Biochemist: A tryptophan sits in a loop at the binding site of our target, the addiction module toxin RelE from Bacteroidota.

The target sequence is: MNKHSQYAEALNAWISIVEDCCWEKPQDILNDFSSTNILHKRDNKQSIKSPERAVFDIKGNHIRIIVKYQFFTKQKKCILYLKWIGTHAEYTKICDKNQQYDINLFK

The starting antibody Fv is: VH: EVQLVQSGAEVKKPGASVKVSCKASGYTFTDYFMHWVRQAPGQGLEWIGYIYPRSGTTTYRRKFQGRVTMTADTSTSTVYMELSSLRSEDTAVYYCARGISDFFLFTGFDYWGQGTLVTVSS VL: DVQVTQSPSSLSASVGDRVTITCRSSQSGIILIGGGLLSWYLHKPGKAPQLLIYEASKRASGVPDRFSGSGSGTDFTLTISSLQPEDFATYYCQQSRPKSFTFGQGTKVEIK

The two are predicted to dock like this:
Amino acid sequence: MNKHSQYAEALNAWISIVEDCCWEKPQDILNDFSSTNILHKRDNKQSIKSPERAVFDIKGNHIRIIVKYQFFTKQKKCILYLKWIGTHAEYTKICDKNQQYDINLFK
Amino acid sequence: EVQLVQSGAEVKKPGASVKVSCKASGYTFTDYFMHWVRQAPGQGLEWIGYIYPRSGTTTYRRKFQGRVTMTADTSTSTVYMELSSLRSEDTAVYYCARGISDFFLFTGFDYWGQGTLVTVSS
Amino acid sequence: DVQVTQSPSSLSASVGDRVTITCRSSQSGIILIGGGLLSWYLHKPGKAPQLLIYEASKRASGVPDRFSGSGSGTDFTLTISSLQPEDFATYYCQQSRPKSFTFGQGTKVEIK
């Protein structure tokens, strides 16, 4: 069994729920998934920049999913680009290296 | 080498049921989603549903809900699709097909069985 | 239910021609990998379908470079840069969504 197959059901169940959601802004995500972390990155100029990324917590805090979100205001729709999935422990390791802002396992 | 080998052709009467098998080899059976697709004569491809062999979790296209049952036997690396209350419109070649990804459901199907012709005639 | 429509329904072309087939979905999925959750297949009579492109633009193993996919959202394109004799077939797109792995109606490519 490869590393990612252990997440398969959790990921695909989460996708099925998300496909029924209606999101036009980041707060809508938090309204539906209150444990989600909307990422913010401070650059060296001390301004806060949104990487347009969110981290979902699924399967009882076992599994983390990083997405990049994009809202299309005129069409009133949201697109989520899957960037990473892993355990809580694996997420901590990527955060220790500040990789959560840029990592992409699905490219 | 990945192979999906299906059971042979079937002739059925309206109202009967048919059960088609698909035996997988050459890969870790429980890691990949298995889909079923059919093609009626002169028609395009039509998705029926999938099974995840590890858990037995299934999802069926709404059109087939209530008439289709998919099961997996991990000891023989075989999936089954049973379609009940057959009608003449169910005459088609039925394919099993493996999802290309060992974790992500919503992607393409890279390996296909040879197809099983099911003929429903009165 | 999602509807997936291909254009054209059929075409005739000569060896060496550039061929373009389009696929339009009635709804975009909310979840994407790459450019989208759309696949392209080649299907010849008497044979199982063959995957060409998955996730909008990724070429399946063993598929020649002349096949490419592009697009996102609701509009997708399969391009064959230089048609070969073995490429006459019916082509299908497929959008992957929960409970709706819907195929287009198909495009028959005939070689003159």
């Amino acid at each position: 069994m490869n590393k990612h197959s252990q997440y398969a059901e959790a990921l695909n169940a989460w996708i099925s729920i998300v496909e029924d959601c209606c999101w036009e802004k980041p707060q809508d995500i938090l309204n539906d998934f209150s444990s989600t972390n909307i990422l913010h990155k401070r650059d060296n100029k001390q301004s806060i920049k949104s990487p347009e990324r969110a981290v979902f917590d699924i399967k009882g805090n076992h599994i983390r999913i990083i997405v990049k979100y994009q809202f299309f205001t005129k069409q009133k729709k949201c697109i989520l680009y899957l960037k990473w999935i892993g355990t809580h422990a694996e997420y901590t390791k990527i955060c220790d290296k500040n990789q959560q802002y840029d990592i992409n396992l699905f490219k | 080498e990945v192979q999906l080998v299906q059971s042979g052709a079937e002739v059925k009467k309206p109202g009967a049921s048919v059960k088609v098998s698909c035996k997988a080899s050459g890969y870790t059976f429980t890691d990949y989603f298995m889909h079923w697709v059919r093609q009626a004569p002169g028609q395009g491809l039509e998705w029926i549903g999938y099974i995840y062999p590890r858990s037995g979790t299934t999802t069926y296209r709404r059109k087939f809900q209530g008439r289709v049952t998919m099961t997996a036997d991990t000891s023989t690396s075989t999936v089954y699709m049973e379609l009940s209350s057959l009608r003449s419109e169910d005459t088609a070649v039925y394919y099993c097909a493996r999802g290309i990804s060992d974790f992500f459901l919503f992607t393409g199907f890279d390996y296909w069985g040879q197809g099983t012709l099911v003929t429903v005639s009165s | 239910d999602v509807q997936v429509t291909q254009s054209p329904s059929s075409l005739s072309a000569s060896v060496g021609d550039r061929v373009t087939i389009t696929c339009r979905s009635s709804q975009s999925g909310i979840i994407l990998i790459g450019g989208g959750l759309l696949s392209w297949y080649l299907h010849k009579p008497g044979k199982a379908p063959q995957l060409l492109i998955y996730e909008a633009s990724k070429r399946a193993s063993g598929v020649p470079d002349r096949f490419s996919g592009s697009g996102s959202g609701t509009d997708f394109t399969l391009t064959i840069s230089s048609l070969q004799p073995e490429d006459f077939a019916t082509y299908y797109c497929q959008q992957s969504r929960p409970k709706s792995f819907t195929f287009g109606q198909g495009t028959k490519v005939e070689i003159k």

Numbering runs sequentially along each chain. How do they meet?

Structural biologist: Every structure and outcome here is computed, and none comes from a binding experiment. VH covers the target helix around Ala8, Glu9 and Asn12. VL reaches target Glu19 and that tryptophan, Trp23, while its CDR-L1 backbone pairs with a target strand.

Biochemist: What comes of isoleucine in place of VH Phe33, with valine in place of VH Thr57?

Structural biologist: That mutant ranks far lower than the start, which remains the baseline. In CDR-H1, Phe33 rests against target Ala8, and in CDR-H2, Thr57 hydrogen-bonds to target Glu9. The mutant cannot be placed reliably on the target, so its contacts offer no explanation.

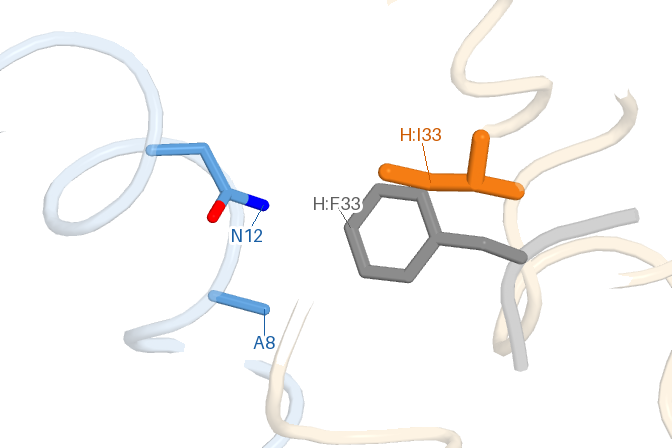
Isoleucine (orange, new) in place of VH Phe33 (gray, old), with target Ala8 and Asn12 (blue). Dashes in these pictures mark polar contacts in a single prediction; a bond that most other predictions lack is treated as absent in the text.

Biochemist: And leucine in place of VH Phe103, with tyrosine in place of VL Leu37?

Structural biologist: This ranks higher and becomes the baseline. In CDR-H3, leucine keeps the ring's contacts with target His4, Ala8, Leu11 and Phe106, retains the backbone bond to Asn12, and adds Tyr7. VL Tyr37 grazes target Ile15 and Glu19, where leucine has no lasting contact. The Fv also shifts: VH Asp31 bonds to target Ser5, and VL Ile30 now pairs with target Cys78 instead of Leu80. Either replacement could be responsible.

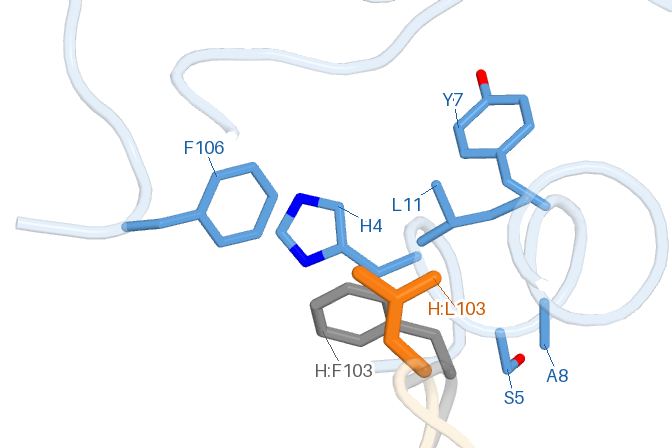
Leucine in place of VH Phe103, with target His4, Tyr7, Ala8, Leu11 and Phe106.

Biochemist: How about methionine in place of VH Phe33?

Structural biologist: It scores far below the baseline. Methionine loses the ring's contact with target Ala8, while VH Asp31 leaves target Ser5 and VH Tyr52 leaves target Glu9. A flexible chain perhaps supports these neighbors less well than a rigid ring.

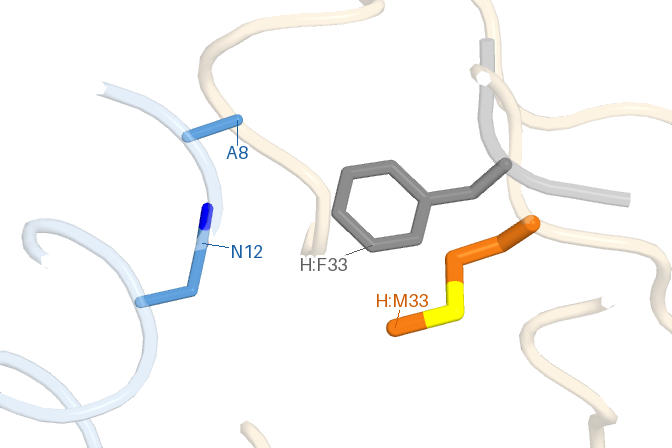
Methionine in place of VH Phe33, with target Ala8 and Asn12.

Biochemist: Tyrosine in place of VH Phe104?

Structural biologist: That is predicted to diminish binding. This CDR-H3 ring still lies against target Leu11 and Leu82, and even adds Ile15. All are nonpolar, so the hydroxyl may lose water without finding a partner.

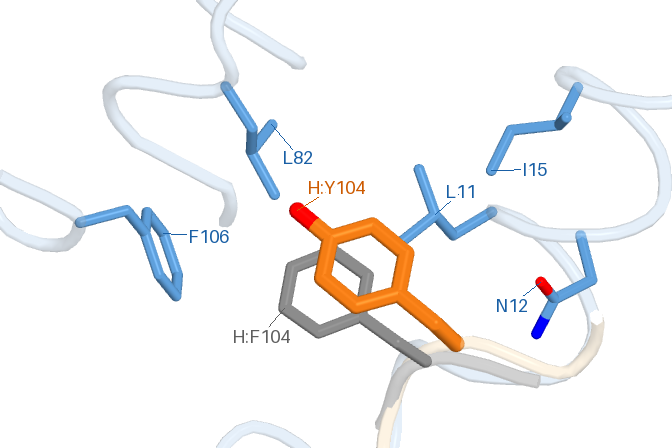
Tyrosine in place of VH Phe104, with target Leu11, Ile15 and Leu82.

Biochemist: What about serine in place of VH Phe106, plus glutamate in place of VL Gly34?

Structural biologist: The pair ranks far worse. Serine gives up the CDR-H3 ring's contact with target Ile15. In CDR-L1, glutamate loses glycine's backbone bond to target Leu80 and only skims target Leu82 and Phe106. The Fv shifts too. Lost hydrophobic contact and broken strand pairing are both plausible causes.

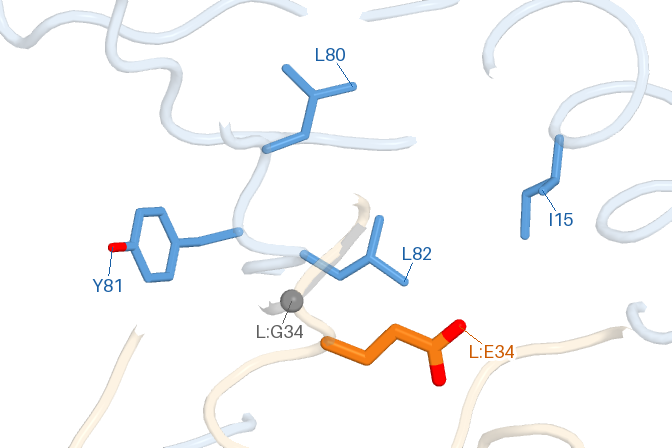
Glutamate in place of VL Gly34, with target Ile15, Leu80, Tyr81 and Leu82.

Biochemist: And tryptophan in place of VL Ile30?

Structural biologist: It is predicted to boost binding and joins the baseline. Isoleucine lies against only target Cys22, whereas tryptophan also spreads over Trp23, Glu24, Lys76, Lys77 and Cys78. It keeps the backbone pairing with Cys78 and adds a hydrogen bond to the backbone of Trp23. A broad ring with an NH donor seems suited to bridging this loop and strand.

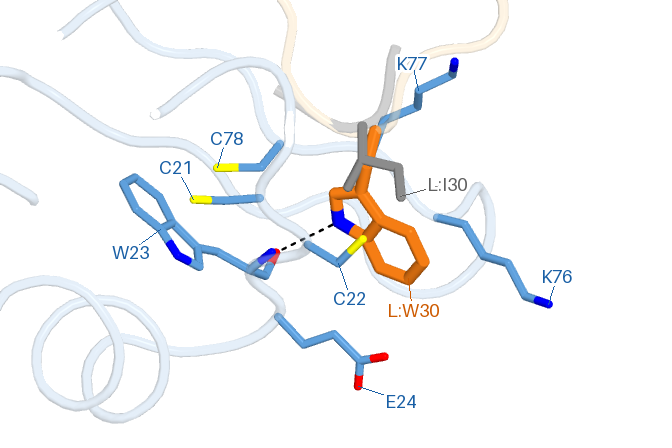
Tryptophan in place of VL Ile30, with target Cys22, Trp23, Glu24, Lys76, Lys77 and Cys78.

Biochemist: Suppose we have arginine in place of both VH Phe33 and VH Ser55?

Structural biologist: That is computed to be strongly unfavorable. Arg55, in CDR-H2, turns serine's hydrogen bond with target Glu9 into a salt bridge, but VH Thr57 loses its own bond there. Arg33 merely brushes target Ala8 and Asn12. Losing the ring may outweigh the new charge pair, though the effects are not separated.

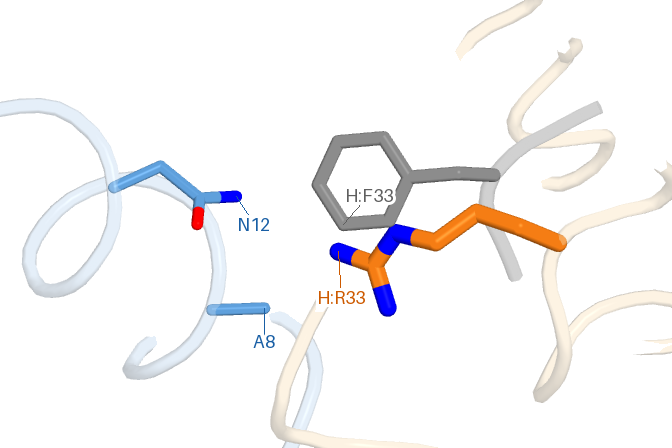
Arginine in place of VH Phe33, with target Ala8 and Asn12.

Biochemist: Glycine in place of VL Ser28?

Structural biologist: It ranks about level, so serine stays. This CDR-L1 position loses its backbone hydrogen bond to target Lys77, while VH Phe104 gains contact with target Ile15. The bond may be worth little, or its loss may be offset.

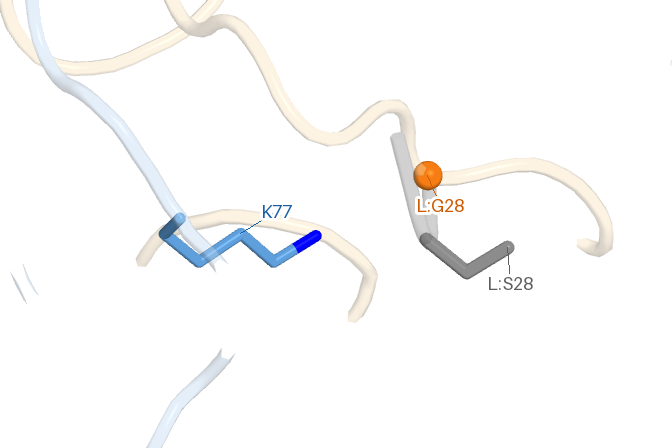
Glycine in place of VL Ser28, with target Lys77.

Biochemist: What happens with glutamine in place of VH Leu105 and methionine in place of VL Trp30?

Structural biologist: The mutant scores below the baseline. Glutamine preserves leucine's contact and backbone bond with target Asn12. Methionine keeps the strand pairing but covers less of the target, losing Trp23 and Lys77 altogether. That makes it the likelier cause, without clearing glutamine.

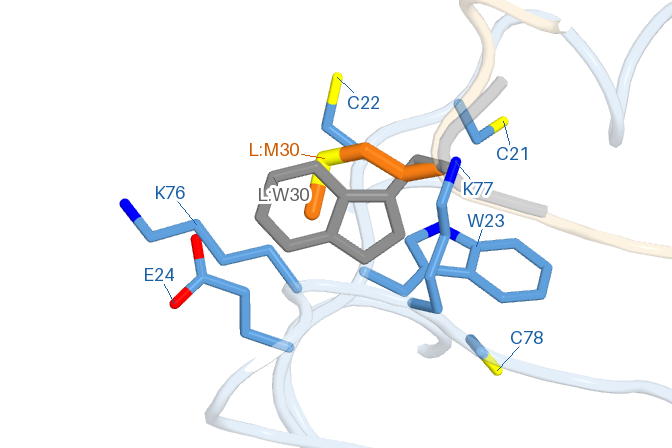
Methionine in place of VL Trp30, with target Cys22, Trp23, Glu24, Lys76 and Cys78.

Biochemist: And histidine in place of VH Tyr52, with threonine in place of VL Gly29?

Structural biologist: The ranking is essentially unchanged, and neither is kept. Histidine loses tyrosine's bond to the target Ser5 backbone and hardly reaches Glu9. Threonine retains the bond to target Lys77, which uses the binder's backbone, although VL Ser28 loses its own. These lost contacts appear dispensable here.

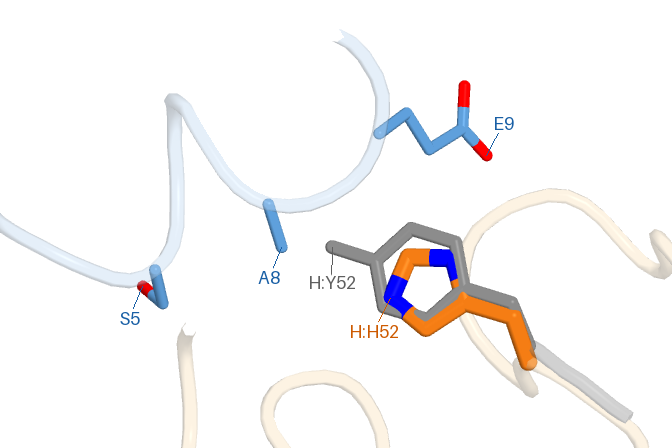
Histidine in place of VH Tyr52, with target Ser5, Ala8 and Glu9.

Biochemist: How about valine in place of VL Ile31, with aspartate in place of VL Gly36?

Structural biologist: This mutant ranks better, and both replacements enter the baseline. Valine keeps target Val18, Cys21, Trp23 and Leu80 but drops Glu19 and Cys78. Position 36 has no persistent target contact either way. Elsewhere, VH Asp31 bonds to target Asn2 and VH Asp102 to target His4, while VH Phe33 eases off target Ala8. The smaller side chain may let the Fv settle differently.

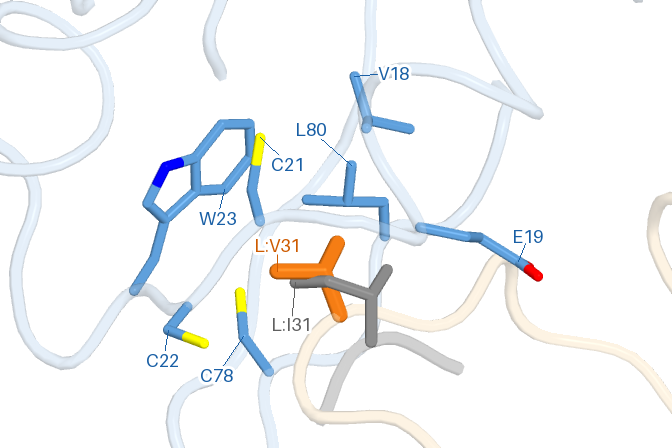
Valine in place of VL Ile31, with target Val18, Cys21, Trp23 and Leu80.

Biochemist: Histidine in place of VH Arg54, and asparagine in place of VH Asp102?

Structural biologist: They score on a par with the baseline, which stands. Histidine loses arginine's contact with target Met1 and its bond to Ser5. Asparagine loses aspartate's bonds to target Asn2 and His4, while VH Phe33 regains target Ala8. These polar contacts near the target's N-terminus seem to add little overall.

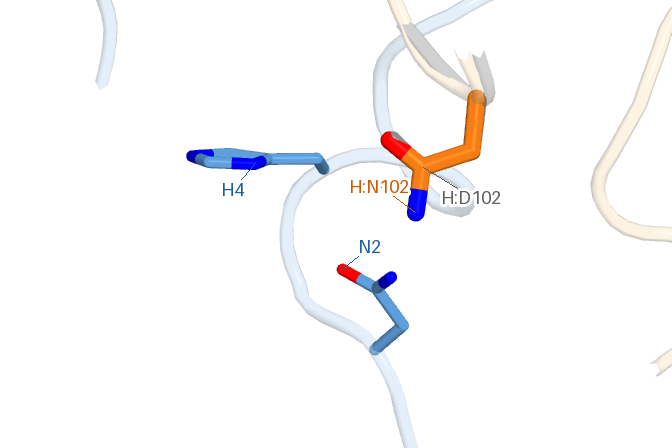
Asparagine in place of VH Asp102, with target Asn2 and His4.

Biochemist: What does glutamine in place of VH Phe33 do?

Structural biologist: It ranks far lower. Phenylalanine now only grazes target Ala8 and Asn12, and glutamine just Asn12, so direct contacts cannot explain the drop. VH also loses contacts with target Met1 and Asn2. Since the isoleucine, methionine and arginine mutants also rank far lower, I infer that the ring braces the VH loops.

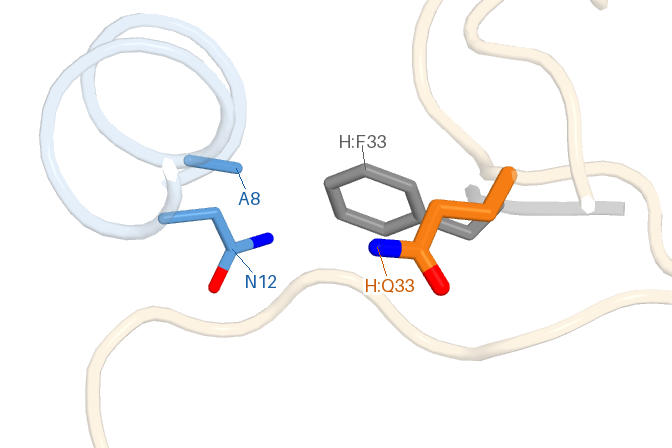
Glutamine in place of VH Phe33, with target Ala8 and Asn12.

Biochemist: And proline in place of VL Trp30, with isoleucine in place of VL Val31?

Structural biologist: Together they are predicted to diminish binding sharply. Proline keeps target Cys22 and the backbone bond to Cys78, but forfeits the rest of tryptophan's reach. Isoleucine trades target Val18 for Cys22, and nearby CDR-L1 residues lose contacts with target Trp14, Lys77 and Ile79. The missing indole probably matters, but both replacements may contribute.

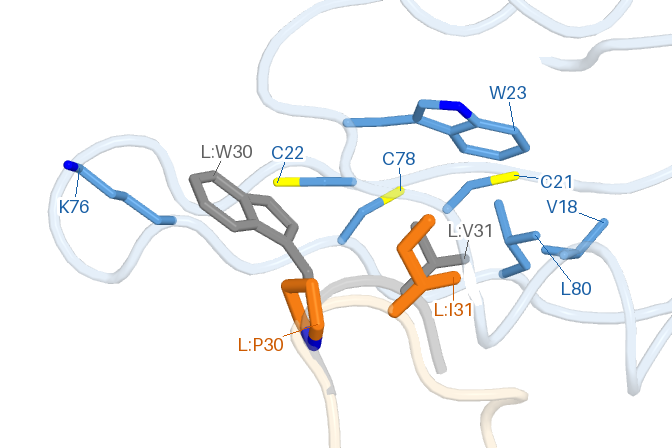
Proline in place of VL Trp30 and isoleucine in place of VL Val31, with target Val18, Cys22, Trp23, Cys78 and Leu80.

Biochemist: What about isoleucine in place of VL Val31 alone?

Structural biologist: It ranks worse, so valine stays. Isoleucine recovers target Glu19 and Cys78, but VH loses contacts with target Met1, Asn2 and His4. Because VL Asp36 is unchanged, valine itself earns credit, perhaps because an extra carbon here alters how the whole Fv sits.

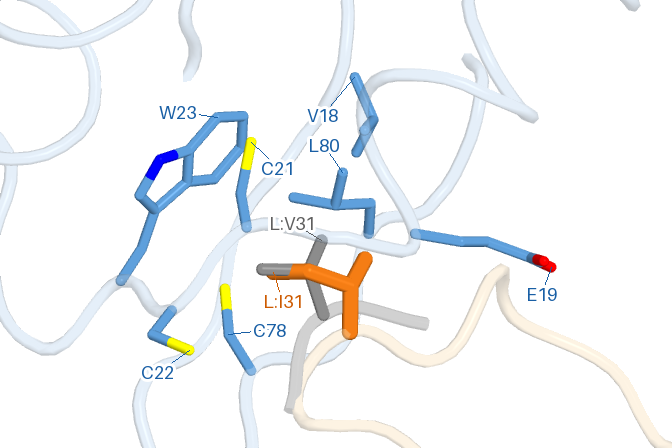
Isoleucine in place of VL Val31, with target Val18, Glu19, Trp23, Cys78 and Leu80.

Biochemist: Which design comes out best overall?

Structural biologist: The one carrying VH Leu103 with VL Trp30, Val31, Asp36 and Tyr37. It ranks far higher than the start, and its interface is predicted with confidence.

Its sequence is: VH: EVQLVQSGAEVKKPGASVKVSCKASGYTFTDYFMHWVRQAPGQGLEWIGYIYPRSGTTTYRRKFQGRVTMTADTSTSTVYMELSSLRSEDTAVYYCARGISDLFLFTGFDYWGQGTLVTVSS VL: DVQVTQSPSSLSASVGDRVTITCRSSQSGWVLIGGDYLSWYLHKPGKAPQLLIYEASKRASGVPDRFSGSGSGTDFTLTISSLQPEDFATYYCQQSRPKSFTFGQGTKVEIK

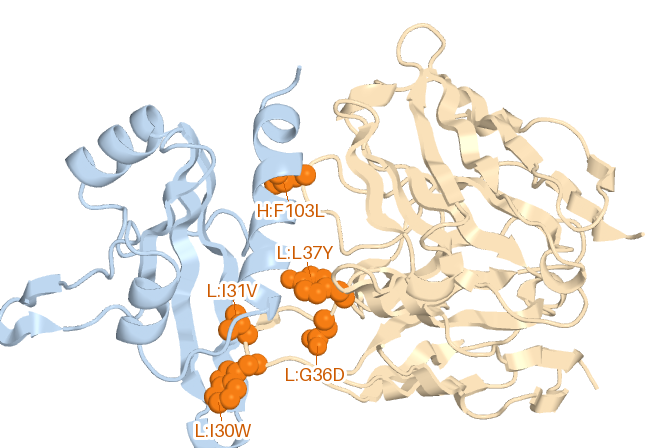
The final complex, with the target pale blue, the binder pale orange and side chains that differ from the start as orange spheres.

Biochemist: So what does this target want from a binder?

Structural biologist: The predictions favor a CDR-L1 whose backbone pairs with target Cys78 and Leu80, with a broad tryptophan at VL 30 and a compact valine at VL 31. They favor nonpolar side chains at VH 103, 104 and 106 against the patch around target Leu11, Ile15 and Leu82, and phenylalanine at VH 33 despite its light contact. The best design also keeps VH Ser55 and Thr57 bonded to target Glu9, and VL Arg97 paired with target Glu19. VH 52, 54 and 102 and VL 28 and 29 look more tolerant. The predictions argue against replacing the rings at VH 33 or VL 30, adding a hydroxyl at VH 104, enlarging VL 31, or combining serine at VH 106 with glutamate at VL 34.